# A nanobody against the helical face of an ArsR regulator

A helical surface that mixes charged and greasy side chains poses a double problem. A binder has to cover the nonpolar patches closely, yet any charge it buries alongside them needs a partner to replace the water it loses. The surface here belongs to an archaeal ArsR family transcriptional regulator, and the binder is a 114-residue nanobody. Every structure and every change in binding comes from a prediction model, with nothing measured at the bench.

Target sequence: MKRGFMLGKTETGVLRLVAKGSSEEDVIRCMLGEGLASSRHIVKEAINRLIEKKFIKRIDDELELTEVGEKTVDVLKG

Starting nanobody: QVQLVESGGGLVQAGGSLRLSCAASGSLFGFGRVGWYRQAPGKQRELVAAIFIGDRINYADSVKGRFTLSRDNAKNTVYLQMNSLKPEDTAVYYCNVEMVNDYWGQGTQVTVSS

Predicted complex (target, then binder):
């Protein structure tokens, strides 16, 4: 469990969907459909930030959680 | 944003069949973990069947071989085919979709008489 950790609401939503095995397109569509992001661009930016922060990684055009990402999702579930 | 409507419940004799439907408003039904739970009076809600990403399906031991879960993403609908029904299957059945948020239907009553 990582203390002091902060992600924005969009990043949190993306991370949780990646944890469920969602493809990038599914992440975008879910975030837009649930009203958690206003545009595809916003979701793509959140994905890029999570990659830069090393919470997720891109493998063969798929999104996967890193070890840090997995631990973060466990904390978010409580 | 997402609303779930269950239908198909009712009264049926033991050994009979029912098909439950869960329809989602909007086009996002196929992206989350989708499942059916049930709750009998005085008991805790329990998982009946769920579809995970990659179309893996998990059933409670008590319904294996009798219930079949399927998904029609084009119609934003999940079906639970319930065969060989027993009085012990009597409960309110709830549809659940887990996306970023959790969504629940209103429930549909299934009553199995002997």
């Amino acid at each position: 469990m990582k203390r002091g950790f902060m992600l924005g609401k969009t990043e949190t939503g993306v991370l949780r969907l990646v944890a469920k095995g969602s493809s990038e397109e599914d992440v975008i569509r879910c975030m837009l459909g649930e009203g958690l992001a206003s545009s595809r661009h916003i979701v793509k930016e959140a994905i890029n930030r999570l990659i830069e922060k090393k919470f997720i990684k891109r493998i063969d055009d798929e999104l996967e959680l890193t070890e840090v990402g997995e631990k973060t999702v466990d904390v978010l579930k409580g | 944003q997402v609303q779930l409507v269950e239908s198909g419940g009712g009264l049926v004799q033991a050994g009979g069949s029912l098909r439950l439907s869960c329809a989602a408003s909007g086009s996002l039904f196929g992206f989350g973990r989708v499942g059916w739970y049930r709750q009998a009076p005085g008991k805790q809600r329990e998982l009946v069947a769920a579809i995970f990403i990659g179309d893996r399906i998990n059933y409670a031991d008590s319904v294996k071989g009798r219930f079949t879960l399927s998904r029609d993403n084009a119609k934003n609908t999940v079906y639970l085919q319930m065969n060989s029904l027993k009085p012990e299957d009597t409960a309110v059945y709830y549809c659940n979709v887990e996306m970023v948020n959790d969504y629940w239907g209103q429930g549909t009553q299934v009553t199995v008489s002997s």

Residues are numbered sequentially along each chain, not by an antibody scheme. Each round makes one or more swaps in the template, the best design so far, and is judged against it. Swaps are always in the nanobody, and target residues are identified as such.

## CDR1 and the nonpolar patch

Round 1 makes the swap G32L in CDR1. The old glycine has no contacts to describe, because the model cannot place the starting design with confidence. Binding is predicted to improve, and this design becomes the template. The leucine lies against target L17 and C30, and probably gives the loop a nonpolar foothold that glycine cannot supply here.

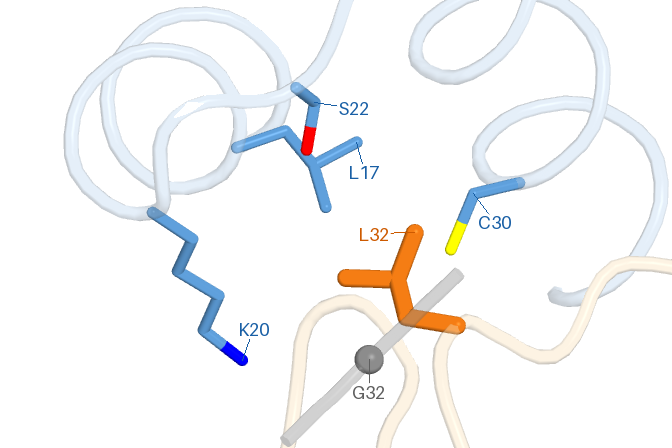
G32L is shown near target L17, K20, S22 and C30, with the old side chain gray, the new one orange and target residues blue. Throughout, dashed lines are the polar contacts of just the one model drawn; a bond that most other predictions lack is treated as absent in the text.

Round 2 pairs G30S in CDR1 with V100T in CDR3. G30 only grazes target R29 and C30, whereas V100 nestles against target R16, L17 and L36 and hydrogen-bonds through its backbone to R16, K20 and E34. The predicted binding call is a loss. No reliable pose remains. Threonine has valine's shape but may bring an unsatisfied hydroxyl into a greasy site, although the serine could also be responsible.

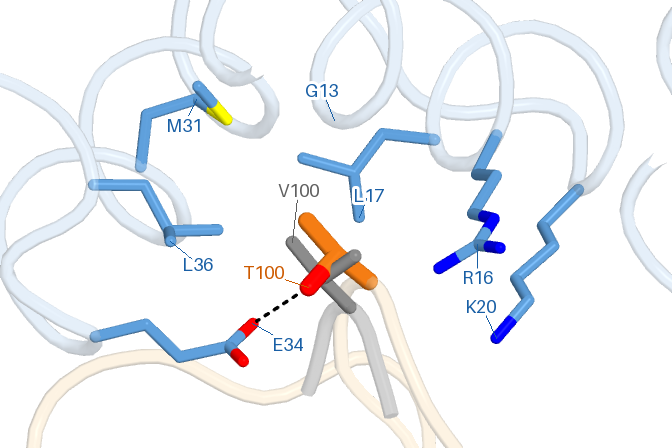
V100T is shown among target G13, R16, L17, K20, M31, E34 and L36.

## CDR3 between lysine and glutamate

Round 3 introduces E98Q and M99N in CDR3. E98 rests on target K20 and forms a salt bridge with it, while M99 hydrogen-bonds to that lysine through its backbone and leans on target E34. Modelled affinity declines steeply from the template. The model no longer settles on a pose. The two amides remove a negative charge and a long nonpolar chain together, so their effects cannot be separated.

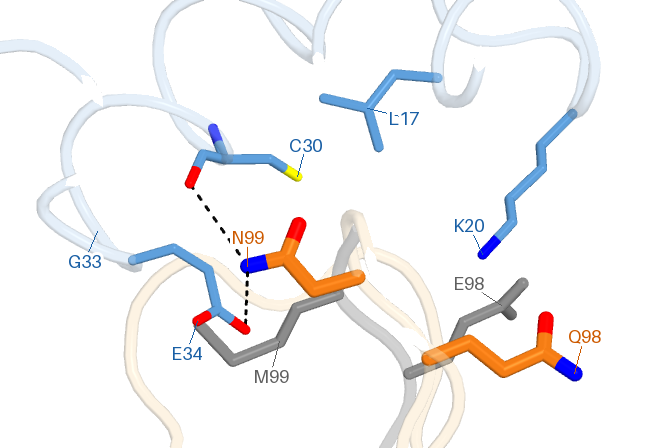
E98Q and M99N are shown with target L17, K20, C30, G33 and E34.

Round 4 makes E98A alone, at the glutamate that pairs with target K20. The result is a worse predicted binder. Its placement is again uncertain, and this time one residue accounts for it. Alanine has neither the charge nor the reach to engage the lysine, which suggests that this ion pair helps fix CDR3 on the target.

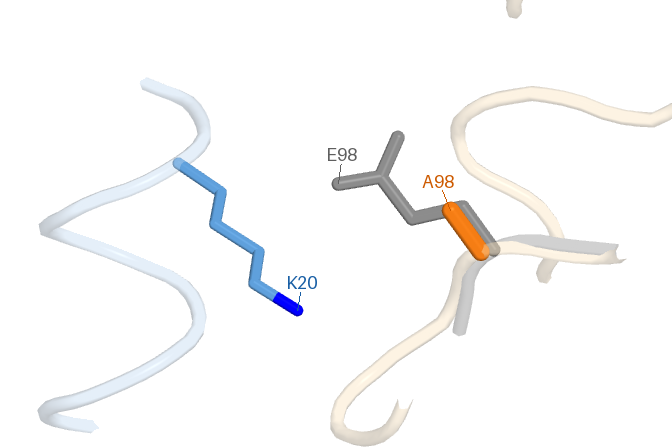
E98A is shown beside target K20.

Round 5 combines L32I, at the leucine touching target L17 and C30, with E98D, at the partner of target K20. Together they are predicted to hurt binding. No dependable pose emerges, although both swaps preserve chemical class. Aspartate is a carbon shorter than glutamate and isoleucine branches nearer the backbone than leucine, so either could spoil a fit that depends on geometry.

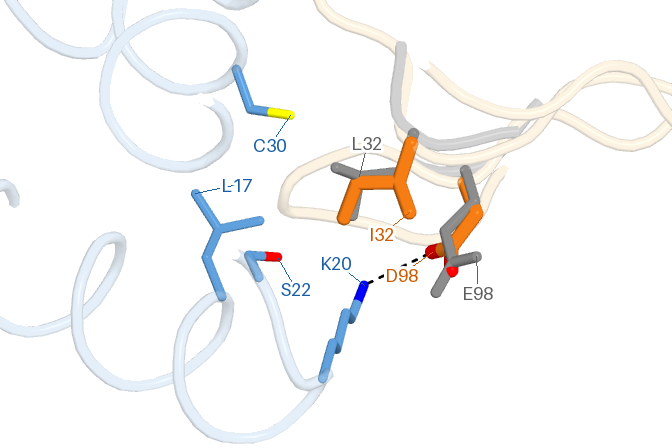
L32I and E98D are shown with target L17, K20, S22 and C30.

Round 6 brings M99R and N101Y into CDR3. M99 has its backbone bond to target K20 and its contact with E34, and N101 hydrogen-bonds to target R16 and E34. The computed call is a gain, and both swaps enter the template. R99 keeps the bond to K20, lies across target G33 and E34, and hydrogen-bonds to the G33 backbone. Y101 replaces the asparagine's hydrogen bonds with packing against the same residues, while V100 gives up its backbone bond to target R16. The larger side chains plausibly cover more surface, but neither can be credited alone.

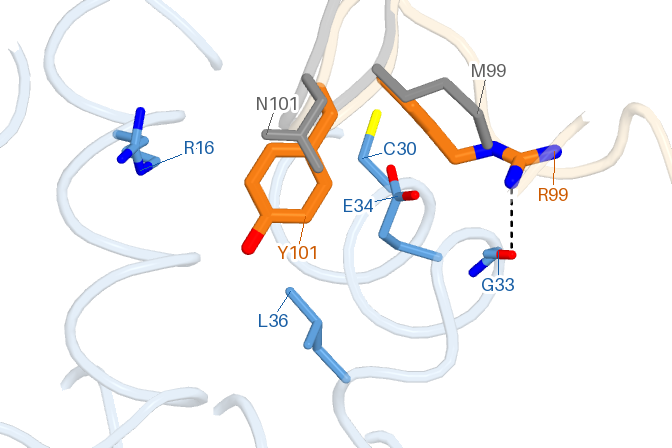
M99R and N101Y are shown with target R16, C30, G33, E34 and L36.

Round 7 tries L32G with Y103K. L32 now touches target L17, K20 and C30, and Y103 of CDR3 both rests on target E34 and hydrogen-bonds to it. Predicted affinity falls far below the template's. The nanobody loses its defined pose. Lysine might seem a natural partner for glutamate, but it does not make up for the combined removal of an aromatic ring and the CDR1 leucine.

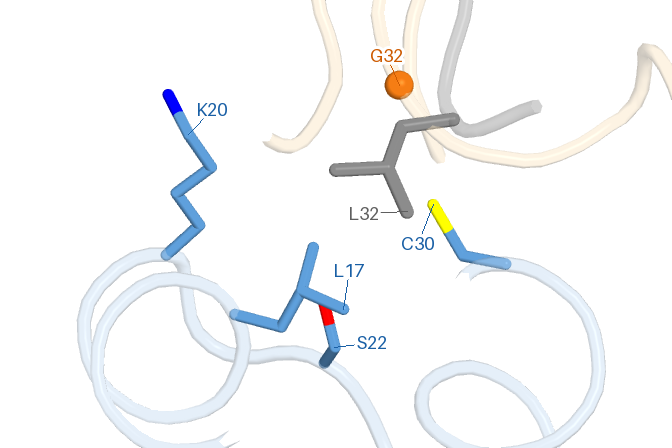
L32G is shown near target L17, K20, S22 and C30.

## The center and rim of the interface

Round 8 makes F31Y in CDR1, where the phenylalanine just brushes target C30. There is essentially no change in predicted binding, and the template keeps F31. Tyrosine makes the same glancing contact, so its hydroxyl apparently finds neither a partner nor an obstacle.

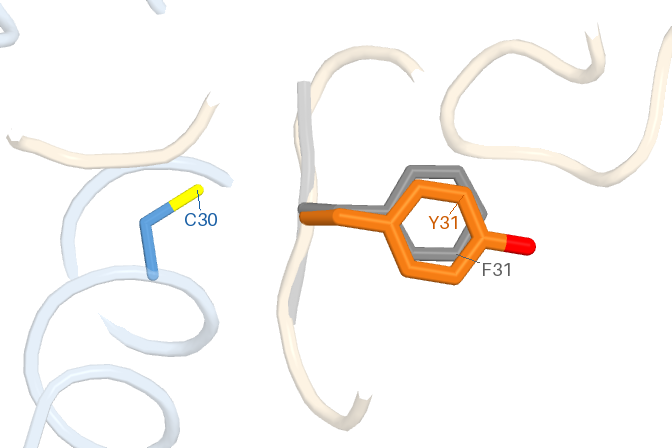
F31Y is shown beside target C30.

Round 9 tests V100F. The valine is surrounded by target R16, L17, E34 and L36, with backbone bonds to K20 and E34. The swap is predicted to hurt binding severely. The model finds no convincing placement. A phenyl ring is probably too large for this hollow, and making room for it would pull the backbone away from its partners.

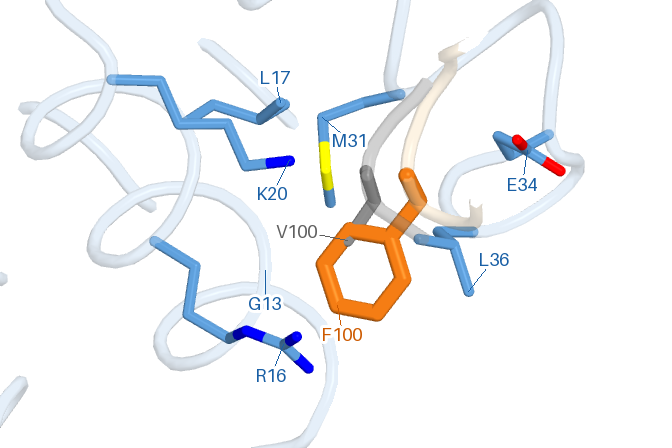
V100F is shown among target G13, R16, L17, K20, M31, E34 and L36.

Round 10 makes R99K. The arginine covers target G33 and E34, bonds to the G33 backbone, and holds target K20 through its own backbone. The modelled binding call is a loss. Lysine retains the K20 bond and the E34 contact but lets go of G33, and L32 slips off target K20. Since the charge is unchanged, arginine's advantage over lysine probably lies in the reach and hydrogen bonding of its flat guanidinium group.

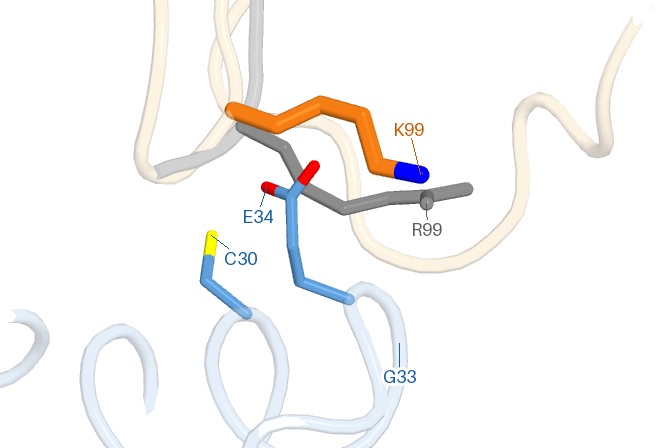
R99K is shown with target C30, G33 and E34.

Round 11 combines F31I and Y101L. F31 has only its light contact with target C30, while Y101 lies against target R16 and E34. Computed affinity drops sharply from the template. No pose is well supported. Both aromatic rings give way to branched aliphatic groups. The better-engaged tyrosine is the likelier source of the loss, though F31 may help shape its own loop.

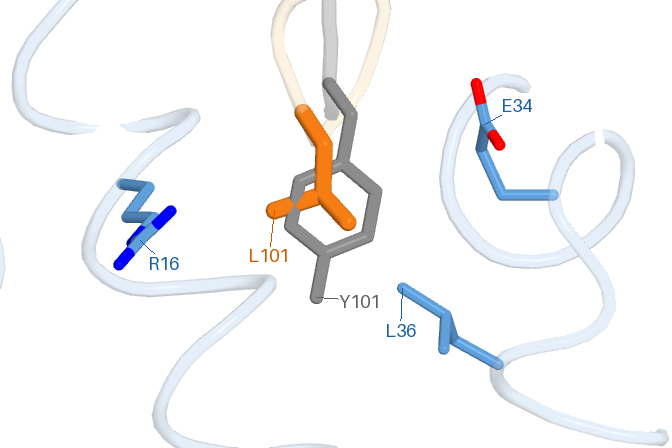
Y101L is shown with target R16, E34 and L36.

Round 12 makes F29H in CDR1 and I53K in CDR2, at residues that rest on target G33 and D26, respectively. This gives a worse predicted binder. Histidine scarcely reaches G33, while K53 keeps the contact with D26 and adds a salt bridge to it. R99 also gains a salt bridge, with target E34. Exposed ion pairs compete with water, and these may be worth less than the nonpolar contact surrendered.

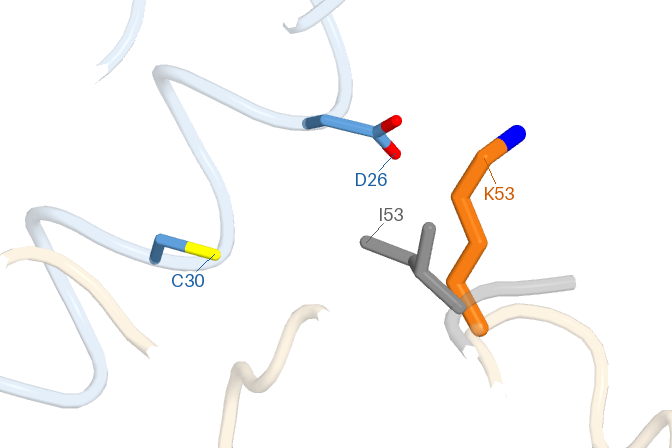
I53K is shown with target D26 and C30.

## How the loops share the surface

Round 13 makes L32G and R99G. The leucine covers target L17, K20 and C30, and the arginine engages target K20, G33 and E34. The pair is predicted to help binding, and both glycines pass into the template. G32 has no persistent target contact, and G99 keeps only the backbone bond to K20. Elsewhere, F31 settles onto target C30 and G33, and V2, near the nanobody's N terminus, meets target E34. I53 leaves target D26, Y101 leaves E34, and V100 loses its backbone bond to K20. These contacts do not readily explain the gain, but removing both side chains may let the loops seat differently.

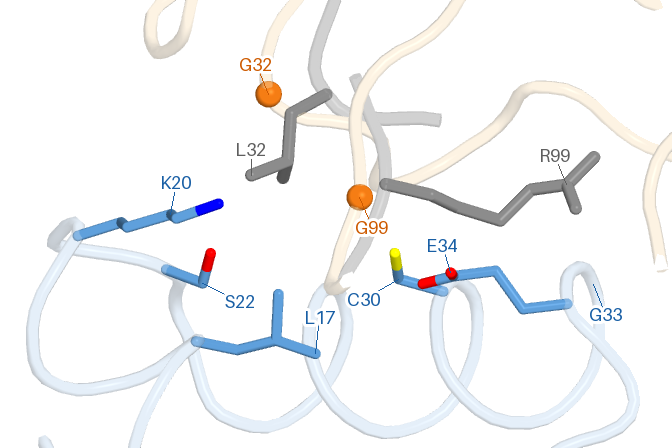
L32G and R99G are shown with target L17, K20, S22, C30, G33 and E34.

Round 14 introduces V34T in CDR1, R56K in CDR2 and G99R in CDR3. Neither V34 nor R56 has a lasting contact with the target, and G99 offers just its backbone bond to target K20. The predicted call is a heavy loss. The pose becomes undefined. As in round 7, arginine at 99 accompanies glycine at 32, which hints that this pairing fits poorly, although other swaps confound both comparisons.

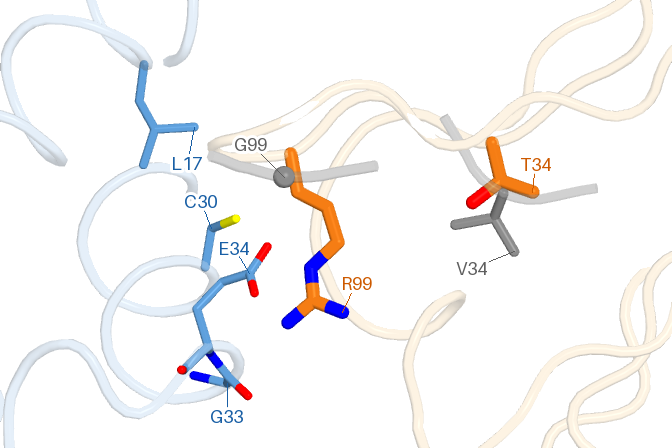
V34T and G99R are shown with target L17, C30, G33 and E34.

Round 15 makes L28I, at a CDR1 residue that stays clear of the target. Modelled affinity improves on the template, and the isoleucine is carried forward. It too stays clear, but I53 gains a contact with target G21. The effect is presumably indirect, perhaps through loop shape, and the contacts do not establish a cause.

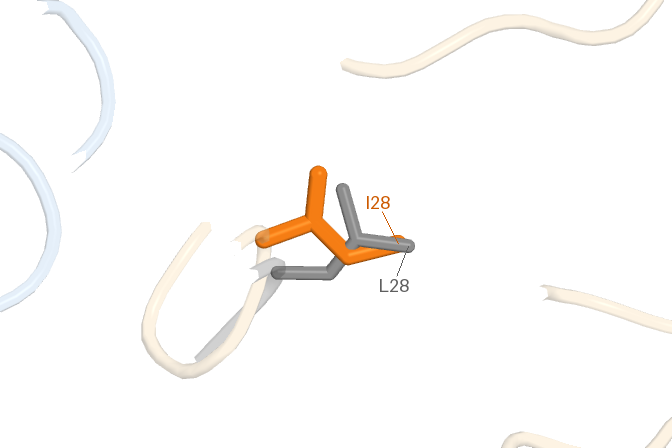
L28I is shown, with no target residue close enough to be drawn.

Round 16 combines G32L, I53W and G99R. G32 has no regular partner, I53 touches target K20 and G21, and G99 bonds to K20 through its backbone. The outcome is a better predicted binder, which becomes the template. L32 now covers target D26 and C30, and W53 lies against target R29. R99 keeps the K20 bond, spans target C30, G33 and E34, hydrogen-bonds to the G33 backbone and forms a salt bridge with E34.

The neighbors shift as well. The backbones of G30 and F31 bond to target R29, and E98 regains its packing on target K20, while Q1 and V2 release target E34 and F31 leaves C30. Leucine and arginine may work as a pair, and tryptophan's broad ring suits an arginine neighbor, but the individual contributions are unresolved.

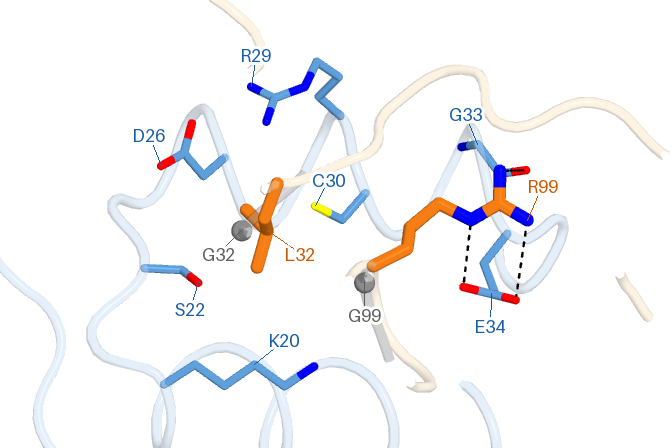
G32L and G99R are shown with target K20, S22, D26, R29, C30, G33 and E34.

Round 17 tries F31L and Y101M. F31 bonds through its backbone to target R29, and Y101 spreads over target R16, E34 and L36. The swaps are predicted to hurt binding badly. The model cannot locate the nanobody reliably. As in round 11, hydrophobic chains fail to stand in for the two rings, suggesting that a flat, rigid side chain matters in at least one of these positions.

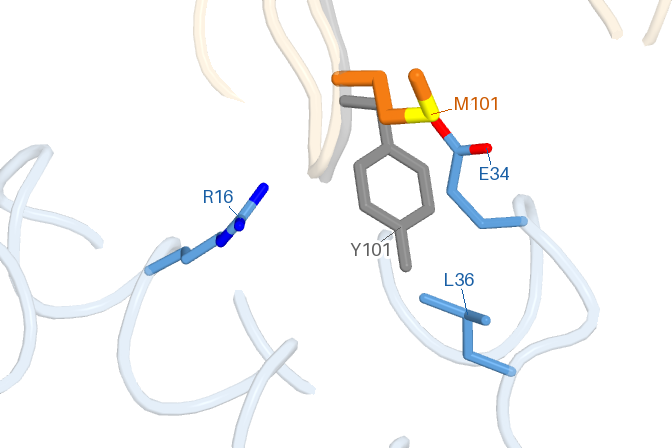
Y101M is shown with target R16, E34 and L36.

## The assembled interface

The best design overall is that of round 16, which differs from the start by L28I, G32L, I53W, M99R and N101Y. It has a confident modelled interface and is predicted to bind far better than the starting nanobody.

Final nanobody: QVQLVESGGGLVQAGGSLRLSCAASGSIFGFLRVGWYRQAPGKQRELVAAIFWGDRINYADSVKGRFTLSRDNAKNTVYLQMNSLKPEDTAVYYCNVERVYDYWGQGTQVTVSS

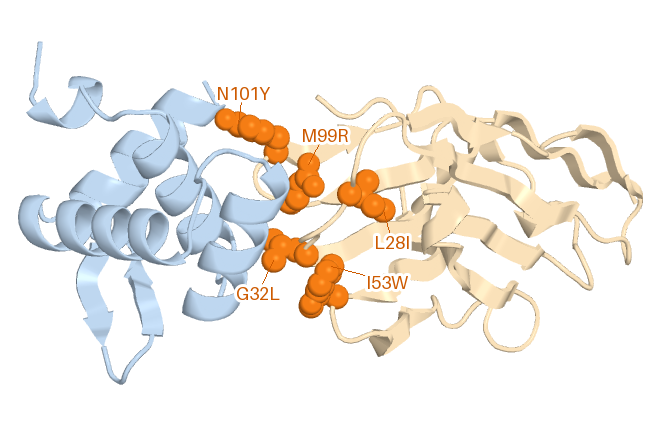
The whole final complex is shown with the target pale blue, the binder pale orange and the side chains that differ from the start as orange spheres.

The predictions favor a binder anchored by CDR3, with a compact nonpolar residue at its center. V100 occupies a hollow lined by target G13, R16, L17, C30, M31, E34 and L36, and its backbone bonds to K20 and E34. Around it, acidic E98 and D102 pair with target K20, while the rings of Y101 and Y103 lie against target E34. Of these two acids, only E98 is tested by a swap.

Arginine at 99 is favored over lysine for reaching target G33, and it fares well with leucine at 32 covering target C30. Glycine at both positions is a workable alternative in the models, so the two are best considered together. At the rim, the preferred design meets target R29 with W53 and the CDR1 backbone, and keeps isoleucine at 28, away from the target.

The predictions argue against a bulky ring at 100, against stripping the glutamate from 98, and against replacing the aromatic residues at 31 and 101 together. Less certainly, they discourage a polar group at 100, a shorter acid at 98, and exchanging nonpolar contact at the rim for exposed salt bridges.